# Fitting a minibinder to a deazaflavin-dependent oxidoreductase

The surface this binder covers is a patchwork of helices and loops, rich in leucines, prolines and aromatic rings and dotted with arginines. It belongs to a nitroreductase family deazaflavin-dependent oxidoreductase from Actinomycetes.

The target sequence: MFDGTRARRSPSPMARTRWHPPERFFNAANRLVRPLLRSRLHPLVSGRLMLLTYEGAKSGRTFAIPVAYYRPAPGEVWAFGARTGWMSNFRNRRTVRLRLRGREVRAEATAVEDREEVARLLEELVQRKGPGAIRDPFVGFPRDRHPTHEEAVAAADRVRIARFHLSAKR

The starting binder, 69 residues with two helices facing the target: MKKLKDMTEEELYDLMKELFNELENVVYKYFKSLIDEGEGSKDSKKYGKENASLFKKLVKAVKAFFKKS

Backbone model:
Amino acid sequence: MFDGTRARRSPSPMARTRWHPPERFFNAANRLVRPLLRSRLHPLVSGRLMLLTYEGAKSGRTFAIPVAYYRPAPGEVWAFGARTGWMSNFRNRRTVRLRLRGREVRAEATAVEDREEVARLLEELVQRKGPGAIRDPFVGFPRDRHPTHEEAVAAADRVRIARFHLSAKR
Amino acid sequence: MKKLKDMTEEELYDLMKELFNELENVVYKYFKSLIDEGEGSKDSKKYGKENASLFKKLVKAVKAFFKKS
């Protein structure tokens, strides 16, 4: 599941402009997945998707979006998204709520926007967790081998990383 | 195929699990084809149709499940 930001992309390096998934598909999918994540059916999806709840920086309104998540280390969660949209709310560190595997937890969220750092972090995650660890199609890594550096750099033109530091709460 | 209204909650849960697994794979192939080959390619059209079909089936199964609860 993906954010609602808009970016246009193509498969070539020269066409590495803003890309976004088709908005209509993700709006429909989110209308299905959001209630599932809040229900006893969450095990269908909560192994790969969490619900990110945050307040919009400009509007003050509360938003809740399903996003895929990754766990690079204990107490730390990552999500990938486009440069704009929900990701922009975390240029400064902010508290959010995550619904992870049926539990509500608070987290401090910050965005990694530097392209070189995004590429390095993507490579580090696969080095630690193995090929296929990143299943996000917009990262676009092969699932049967380690990505090349060029592939990580290309992915860093399409995605940014939100890092979530989970609160130590029982 | 057995009609959704005649399925038990357990049968519907298993169907939903199967549909989510299939959908995850087809969604990956669809978006990777958009990135690698561009919109309108043969593969992107194929996987786009499969996405729509699976999503429609999944919505129906979820609705059927909640009607029983």

The structures here are computed, so every effect on binding is a prediction, not a measurement. Each mutant is compared with the parent sequence, the best design up to that point. All mutations are in the binder.

## 1. What do Lys17→Arg and Leu34→Met do?

Predicted affinity holds steady, and the parent sequence stays. Both mutations are conservative changes in the first helix. Arg17 only grazes the target's Leu44, as lysine does, and Met34 takes over leucine's hydrophobic contact with the target's Trp19.

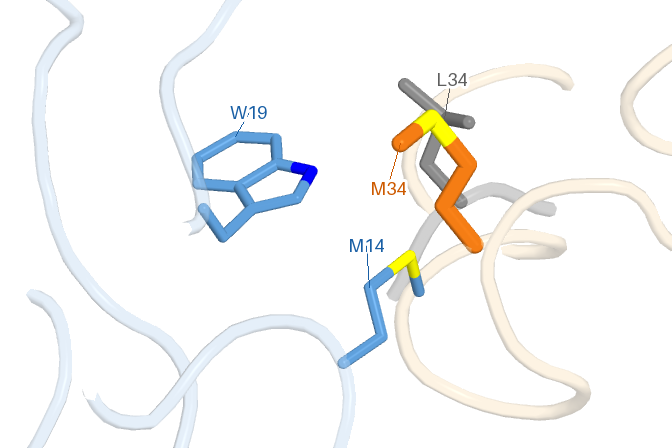
Leu34→Met beside target Met14 and Trp19, with the old side chain in gray, the new one in orange and target residues in blue. The close-ups each come from a single predicted structure, whose polar contacts are dashed; a bond that most other predictions lack is treated as absent in the text.

## 2. How does the binder respond to Phe55→Thr and Phe66→Leu?

This mutant scores below the parent sequence. In the second helix, Phe55 lies against the target's Ala28, Ala29 and Leu32, and Phe66 against its Leu41. Neither replacement keeps a stable contact, probably because smaller side chains cannot reach these nonpolar patches.

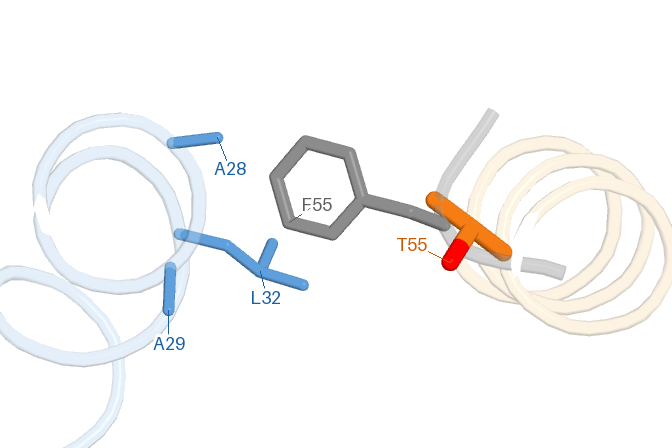
Phe55→Thr with target Ala28, Ala29 and Leu32.

## 3. What follows from Tyr28→Glu, Phe31→Trp and Phe66→Ile?

Predicted affinity decreases sharply. Glu28 forms salt bridges with the target's Arg135 and Arg143, but gives up tyrosine's packing and its hydrogen bond to the backbone of target Phe141. Trp31 keeps the target's Pro137 and Phe138 while losing Trp19, Pro22 and Phe26, and Ile66 lets go of target Leu41. The new charge pairs apparently cannot repay these losses.

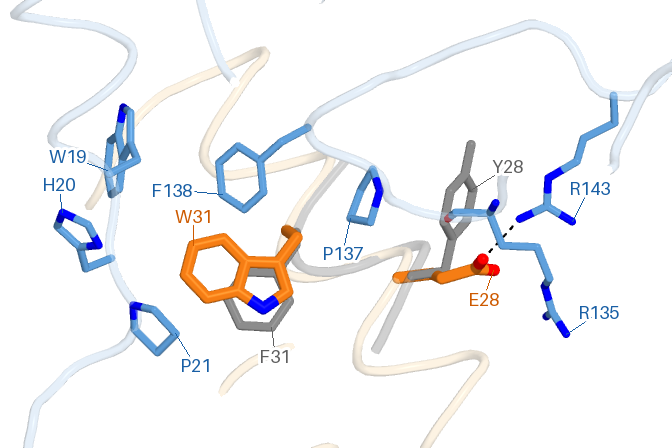
Phe31→Trp and Tyr28→Glu with target Trp19, Arg135, Pro137, Phe138 and Arg143.

## 4. Where do Ile35→His and Phe65→Pro lead?

The pair is predicted to be very harmful. His35 gains a hydrogen bond to the target's Arg158 but loses isoleucine's contact with its Phe138. Pro65 abandons the target's Arg40 and Leu41. Proline also lacks the amide hydrogen a helix needs, so it may disturb the end of the second helix.

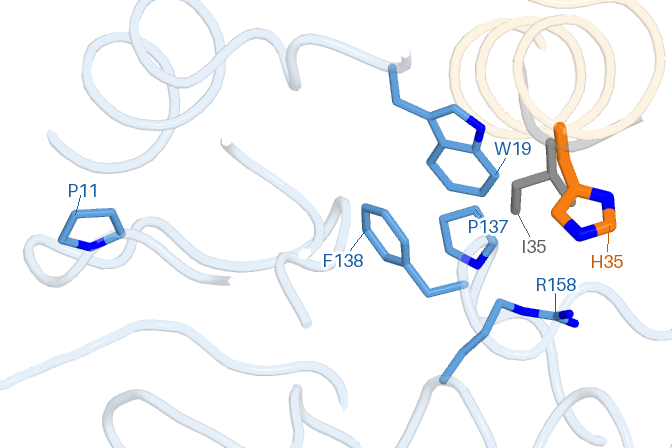
Ile35→His near target Trp19, Phe138 and Arg158.

## 5. What happens with Glu24→Arg and Phe31→Tyr?

The mutant scores level with the parent sequence and is not kept. Glu24 forms salt bridges with the target's Arg48, Arg135 and Arg143, whereas Arg24 rests against Arg48 despite their like charges. Those bridges may matter less than they appear to, although new packing elsewhere could compensate. Tyr31 remains well surrounded, by the target's Pro21, Phe26, Pro137 and Phe138.

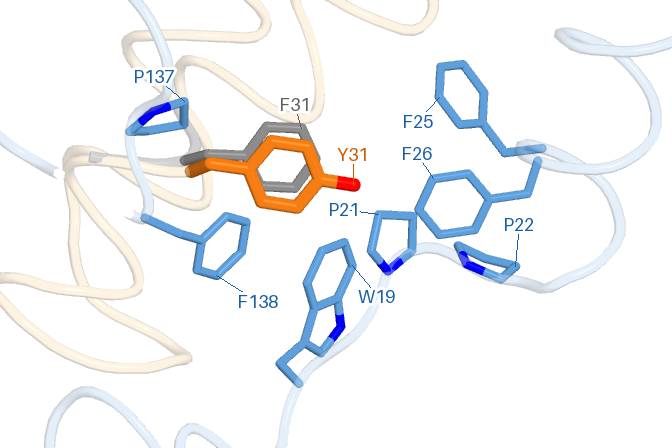
Phe31→Tyr among target Pro21, Phe26, Pro137 and Phe138.

## 6. And with Glu24→Gln and Phe31→Lys?

Predicted affinity is much lower. Gln24 trades the salt bridges for a hydrogen bond and packing with the target's Arg48. Lys31 still touches the target's Phe26, Pro137 and Phe138, but loses Trp19 and Pro22. Since even arginine is tolerated at binder position 24, the likelier culprit is a charged chain replacing a ring in this hydrophobic pocket.

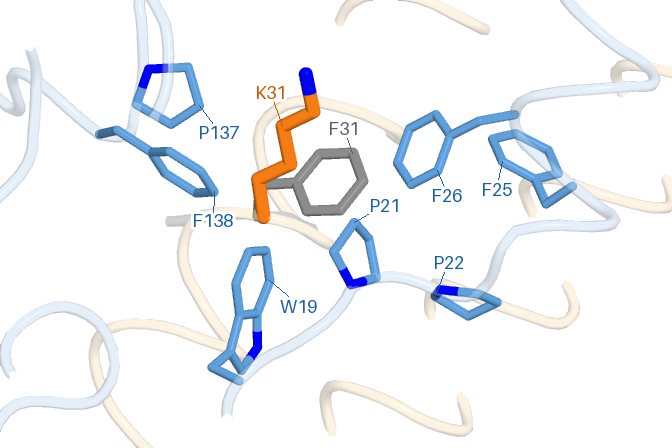
Phe31→Lys among target Trp19, Pro22, Phe26, Pro137 and Phe138.

## 7. What is the effect of Met16→Tyr and Phe55→Tyr?

Together they are computed to be highly unfavorable. The mutant has no reliable modeled pose, so its contacts offer no explanation. In the parent sequence, Met16 meets the target's Leu44 and Phe55 covers its Ala28, Ala29 and Leu32. These nonpolar spots may have little room for extra bulk or a hydroxyl.

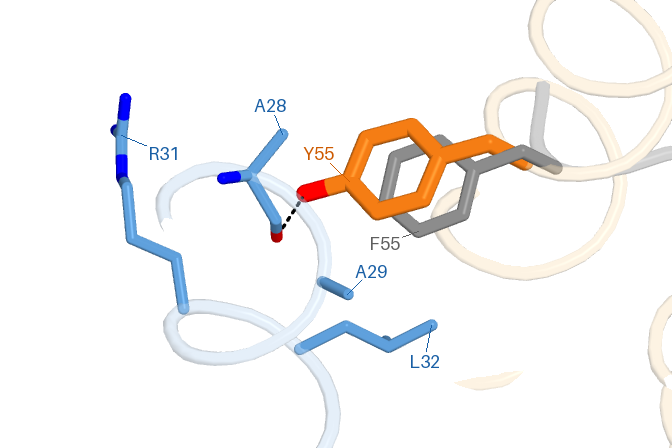
Phe55→Tyr with target Ala28, Ala29, Arg31 and Leu32.

## 8. How do Tyr13→Arg, Ile35→Glu and Leu58→Val fare?

They score far below the parent sequence, and the binder's placement is uncertain. The original residues all make hydrophobic contacts with the target: Tyr13 with Leu41 and Leu44, Ile35 with Phe138, and Leu58 with Leu32. Charging two and shortening the third plausibly weakens packing along the whole interface.

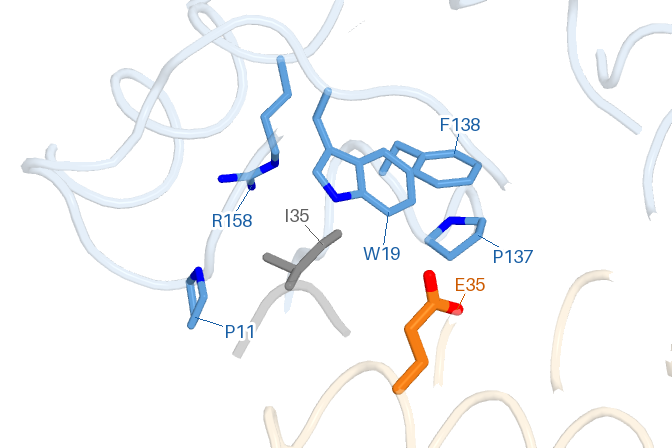
Ile35→Glu, laid onto the parent's pose, near target Phe138 and Arg158.

## 9. What comes of Phe20→Ile and Glu24→Leu?

The combination is predicted to be harmless, though no improvement, so the parent sequence stands. Ile20 keeps the target's Leu44 and Val45 but loses Leu36, which the binder's Val62 now touches. Leu24 leans on the target's Arg48, again suggesting that the glutamate's salt bridges are dispensable.

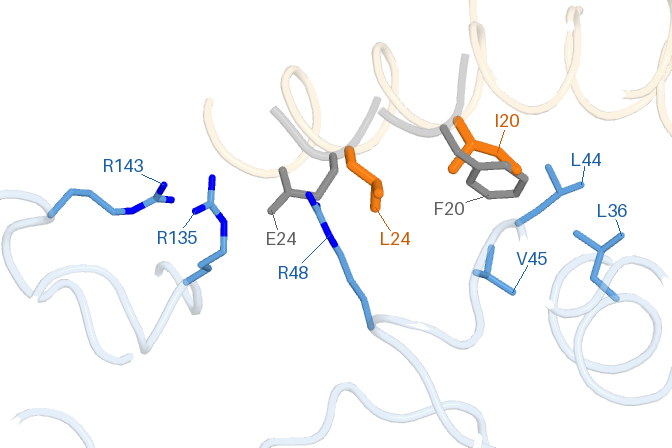
Phe20→Ile and Glu24→Leu with target Leu36, Leu44, Val45 and Arg48.

## 10. What about Glu37→Asp and Ser69→Thr?

Predicted affinity is essentially unchanged, and neither mutation is kept. Neither acid at position 37 holds a steady contact with the target. At the binder's tail, threonine merely brushes the target's Arg40, just as serine does.

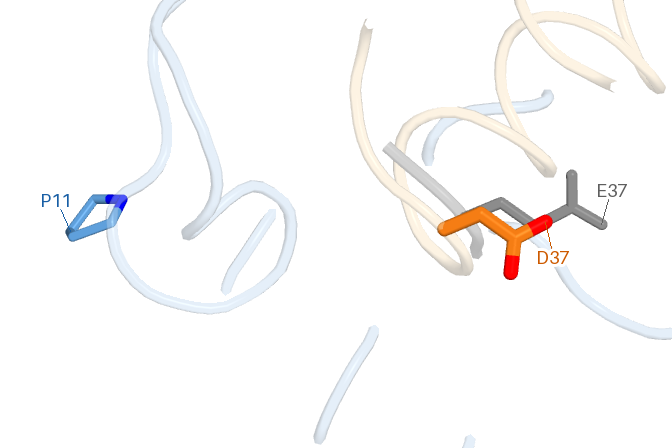
Glu37→Asp with target Pro11.

## 11. What do Asn25→Asp and Ser69→Tyr do?

Predicted affinity increases, and this mutant becomes the parent sequence. Where serine hardly reaches the target's Arg40, Tyr69 hydrogen-bonds to it through its own backbone. The binder's Val62 and Phe66 also pick up target Leu36 and Ser39, respectively, suggesting a better seated second helix.

Asp25 loses asparagine's faint contact with the target's Arg135 and Arg143, though its negative charge might suit them from a distance. Neither mutation can be credited alone.

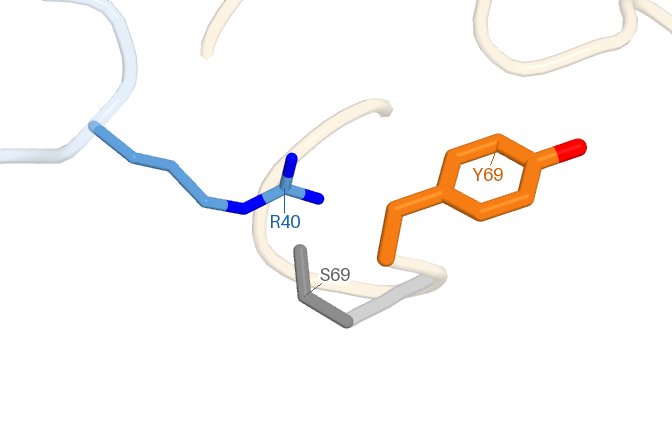
Ser69→Tyr beside target Arg40.

## 12. How does the binder respond to Glu9→Phe, Phe31→His and Phe55→Leu?

Predicted affinity decreases steeply. Phe9 cannot form glutamate's salt bridge with the target's Arg40. The smaller, more polar His31 retains the target's Pro137 and Phe138 but loses Pro21, Phe25 and Phe26. Leu55 makes no lasting contact, which suggests that hydrophobicity alone is not enough there.

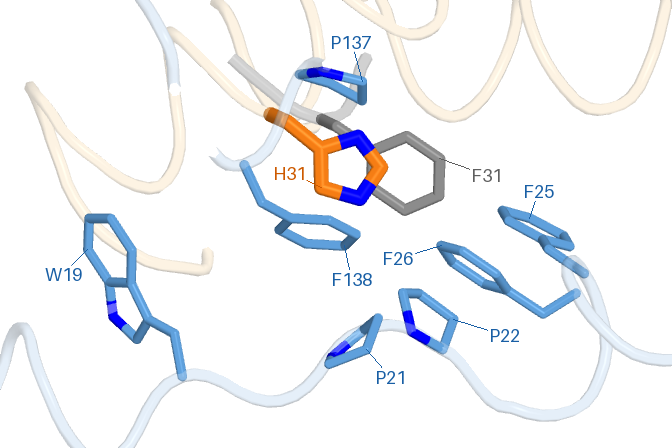
Phe31→His among target Pro21, Phe25, Phe26, Pro137 and Phe138.

## 13. What follows from Leu34→Pro, Leu58→Ala and Val62→Thr?

The set is predicted to be severely harmful, and no trustworthy pose emerges. In the parent sequence, Leu34 touches the target's Trp19, while Leu58 and Val62 share its Leu32. Proline could kink the first helix, and alanine and threonine would offer less nonpolar surface on the second.

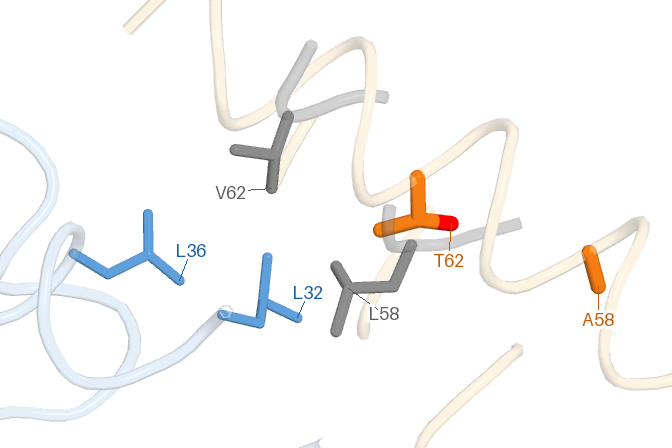
Val62→Thr and Leu58→Ala, laid onto the parent's pose, with target Leu32 and Leu36.

## 14. Where do Lys17→Tyr, Phe55→Val and Val62→Tyr lead?

This mutant scores far below the parent sequence. Tyr17 settles against the target's Leu44, which lysine only skims, and Tyr62 keeps valine's partners, target Leu32 and Leu36. But Val55 loses the target's Ala28, Ala29 and Leu32, and the binder shifts. The missing ring at 55, the added bulk at 62, or both could be responsible.

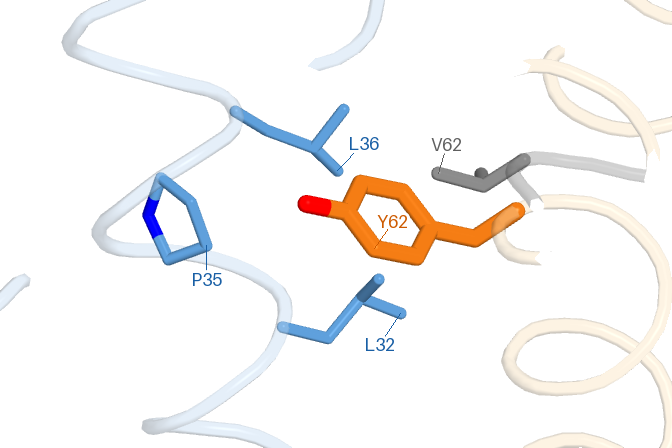
Val62→Tyr with target Leu32, Pro35 and Leu36.

## 15. What happens with Glu9→Arg and Met16→Ala?

The result is computed to be strongly unfavorable. Arg9 loses the salt bridge to the target's Arg40, which now shares its charge. Ala16 keeps the target's Leu44 but no longer reaches Leu41. The binder's Phe20 also leaves target Leu36 and Leu44 for Arg48, so the disruption seems to spread along the helix.

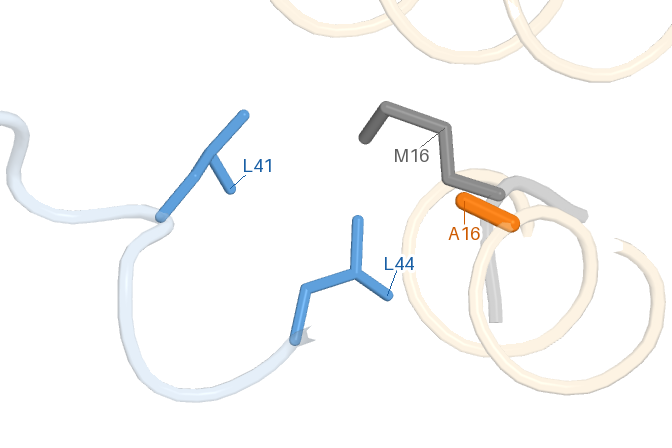
Met16→Ala with target Leu41 and Leu44.

## 16. How do Lys17→Asp, Phe31→Tyr and Phe65→Leu fare?

Predicted affinity is far lower, with no dependable pose to explain why. Tyr31 is tolerated in mutant 5, albeit in a different background, so suspicion leans toward the others. Asp17 puts a poor helix former near the target's Leu44, and Leu65 removes a ring that rests on its Arg40 and Leu41.

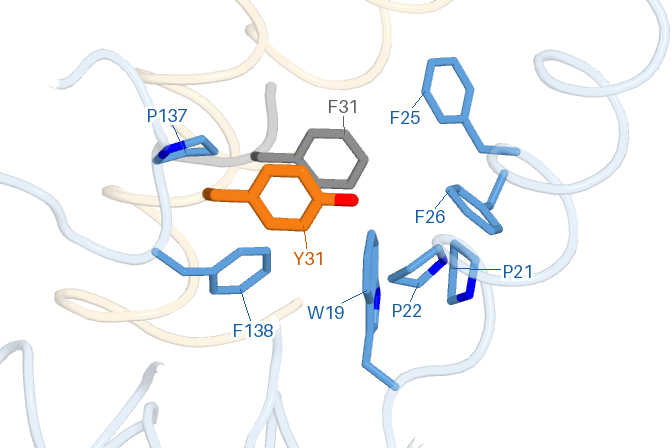
Phe31→Tyr with target Trp19, Pro22, Phe26, Pro137 and Phe138.

## 17. What is the effect of Leu34→Met and Glu37→Ala?

The pair is computed to be neutral and is not carried forward. Methionine again stands in for leucine against the target's Trp19. Ala37 drops the contact Glu37 makes with the target's Phe2 in this parent sequence, at no evident cost.

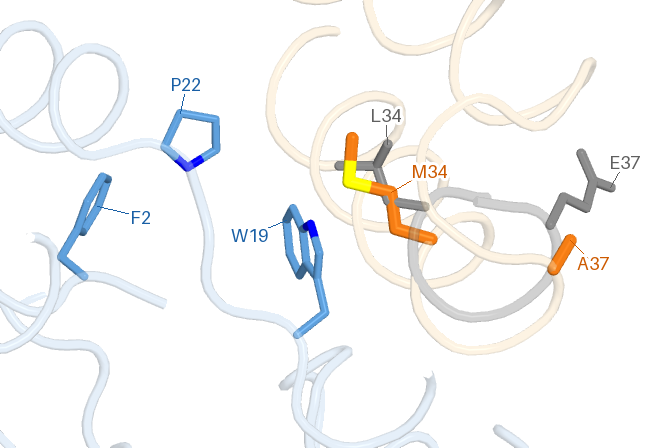
Leu34→Met and Glu37→Ala with target Phe2, Trp19 and Pro22.

## 18. What comes of Tyr30→Trp, Ile35→Arg and Phe65→His?

The mutant scores above the parent sequence and replaces it. Tyr30 scarcely meets the target's Pro22, whereas the broader Trp30 lies against both Pro22 and Phe25. Arg35 gives up isoleucine's contact with the target's Phe138, but packs against Trp19 and Arg158 and hydrogen-bonds to the backbone of Pro137. His65 keeps the target's Leu41 while losing Arg40.

The added packing and hydrogen bond plausibly outweigh the like charges of binder Arg35 and target Arg158, though the mutations' separate shares are unknown.

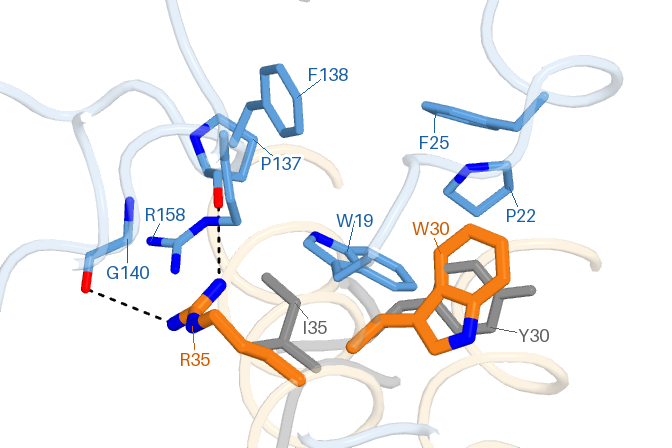
Ile35→Arg and Tyr30→Trp with target Trp19, Pro22, Phe25, Pro137 and Arg158.

## What this target wants

Mutant 18 is the best design overall. It carries Asn25→Asp, Tyr30→Trp, Ile35→Arg, Phe65→His and Ser69→Tyr. Its interface is modeled with confidence, and its predicted affinity is far higher than the starting binder's.

Its sequence: MKKLKDMTEEELYDLMKELFNELEDVVYKWFKSLRDEGEGSKDSKKYGKENASLFKKLVKAVKAHFKKY

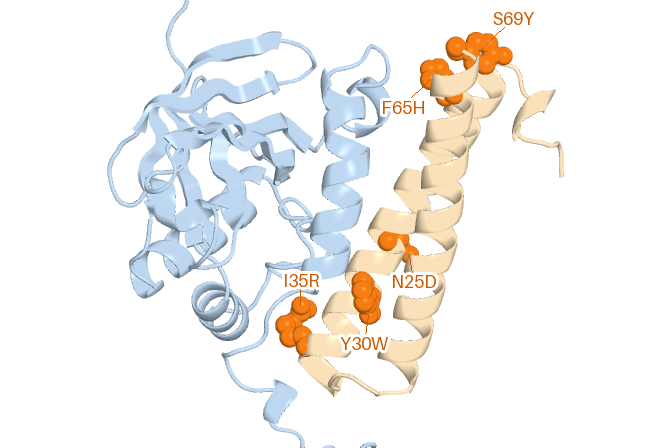
The final complex, with the target in pale blue, the binder in pale orange and the side chains that differ from the start as orange spheres.

The predictions favor hydrophobic packing along both helices, though mutations made in groups leave each position's role an inference. The binder's Phe31 fills the pocket around target Trp19, Phe26 and Pro137, and only tyrosine replaces it in a mutant that holds its ground. Binder Phe55 covers target Ala28, Ala29 and Leu32, and every mutant that changes it scores lower. Binder Tyr13, Met16, Phe20, Leu58, Val62 and Phe66 supply nonpolar surface for the target's leucines, with isoleucine tolerated at 20.

Around that core, the models favor an acid at binder position 9, facing target Arg40, and tyrosine at 28. They also favor tryptophan at 30 with arginine at 35 and histidine at 65, and aspartate at 25 with tyrosine at 69. Positions 24 and 37 look forgiving, and 34 accepts leucine or methionine.

The changes to avoid, by these predictions, are prolines in the helices, smaller or charged side chains at 31 and 55, and trading established packing for a salt bridge simply because a target arginine is nearby.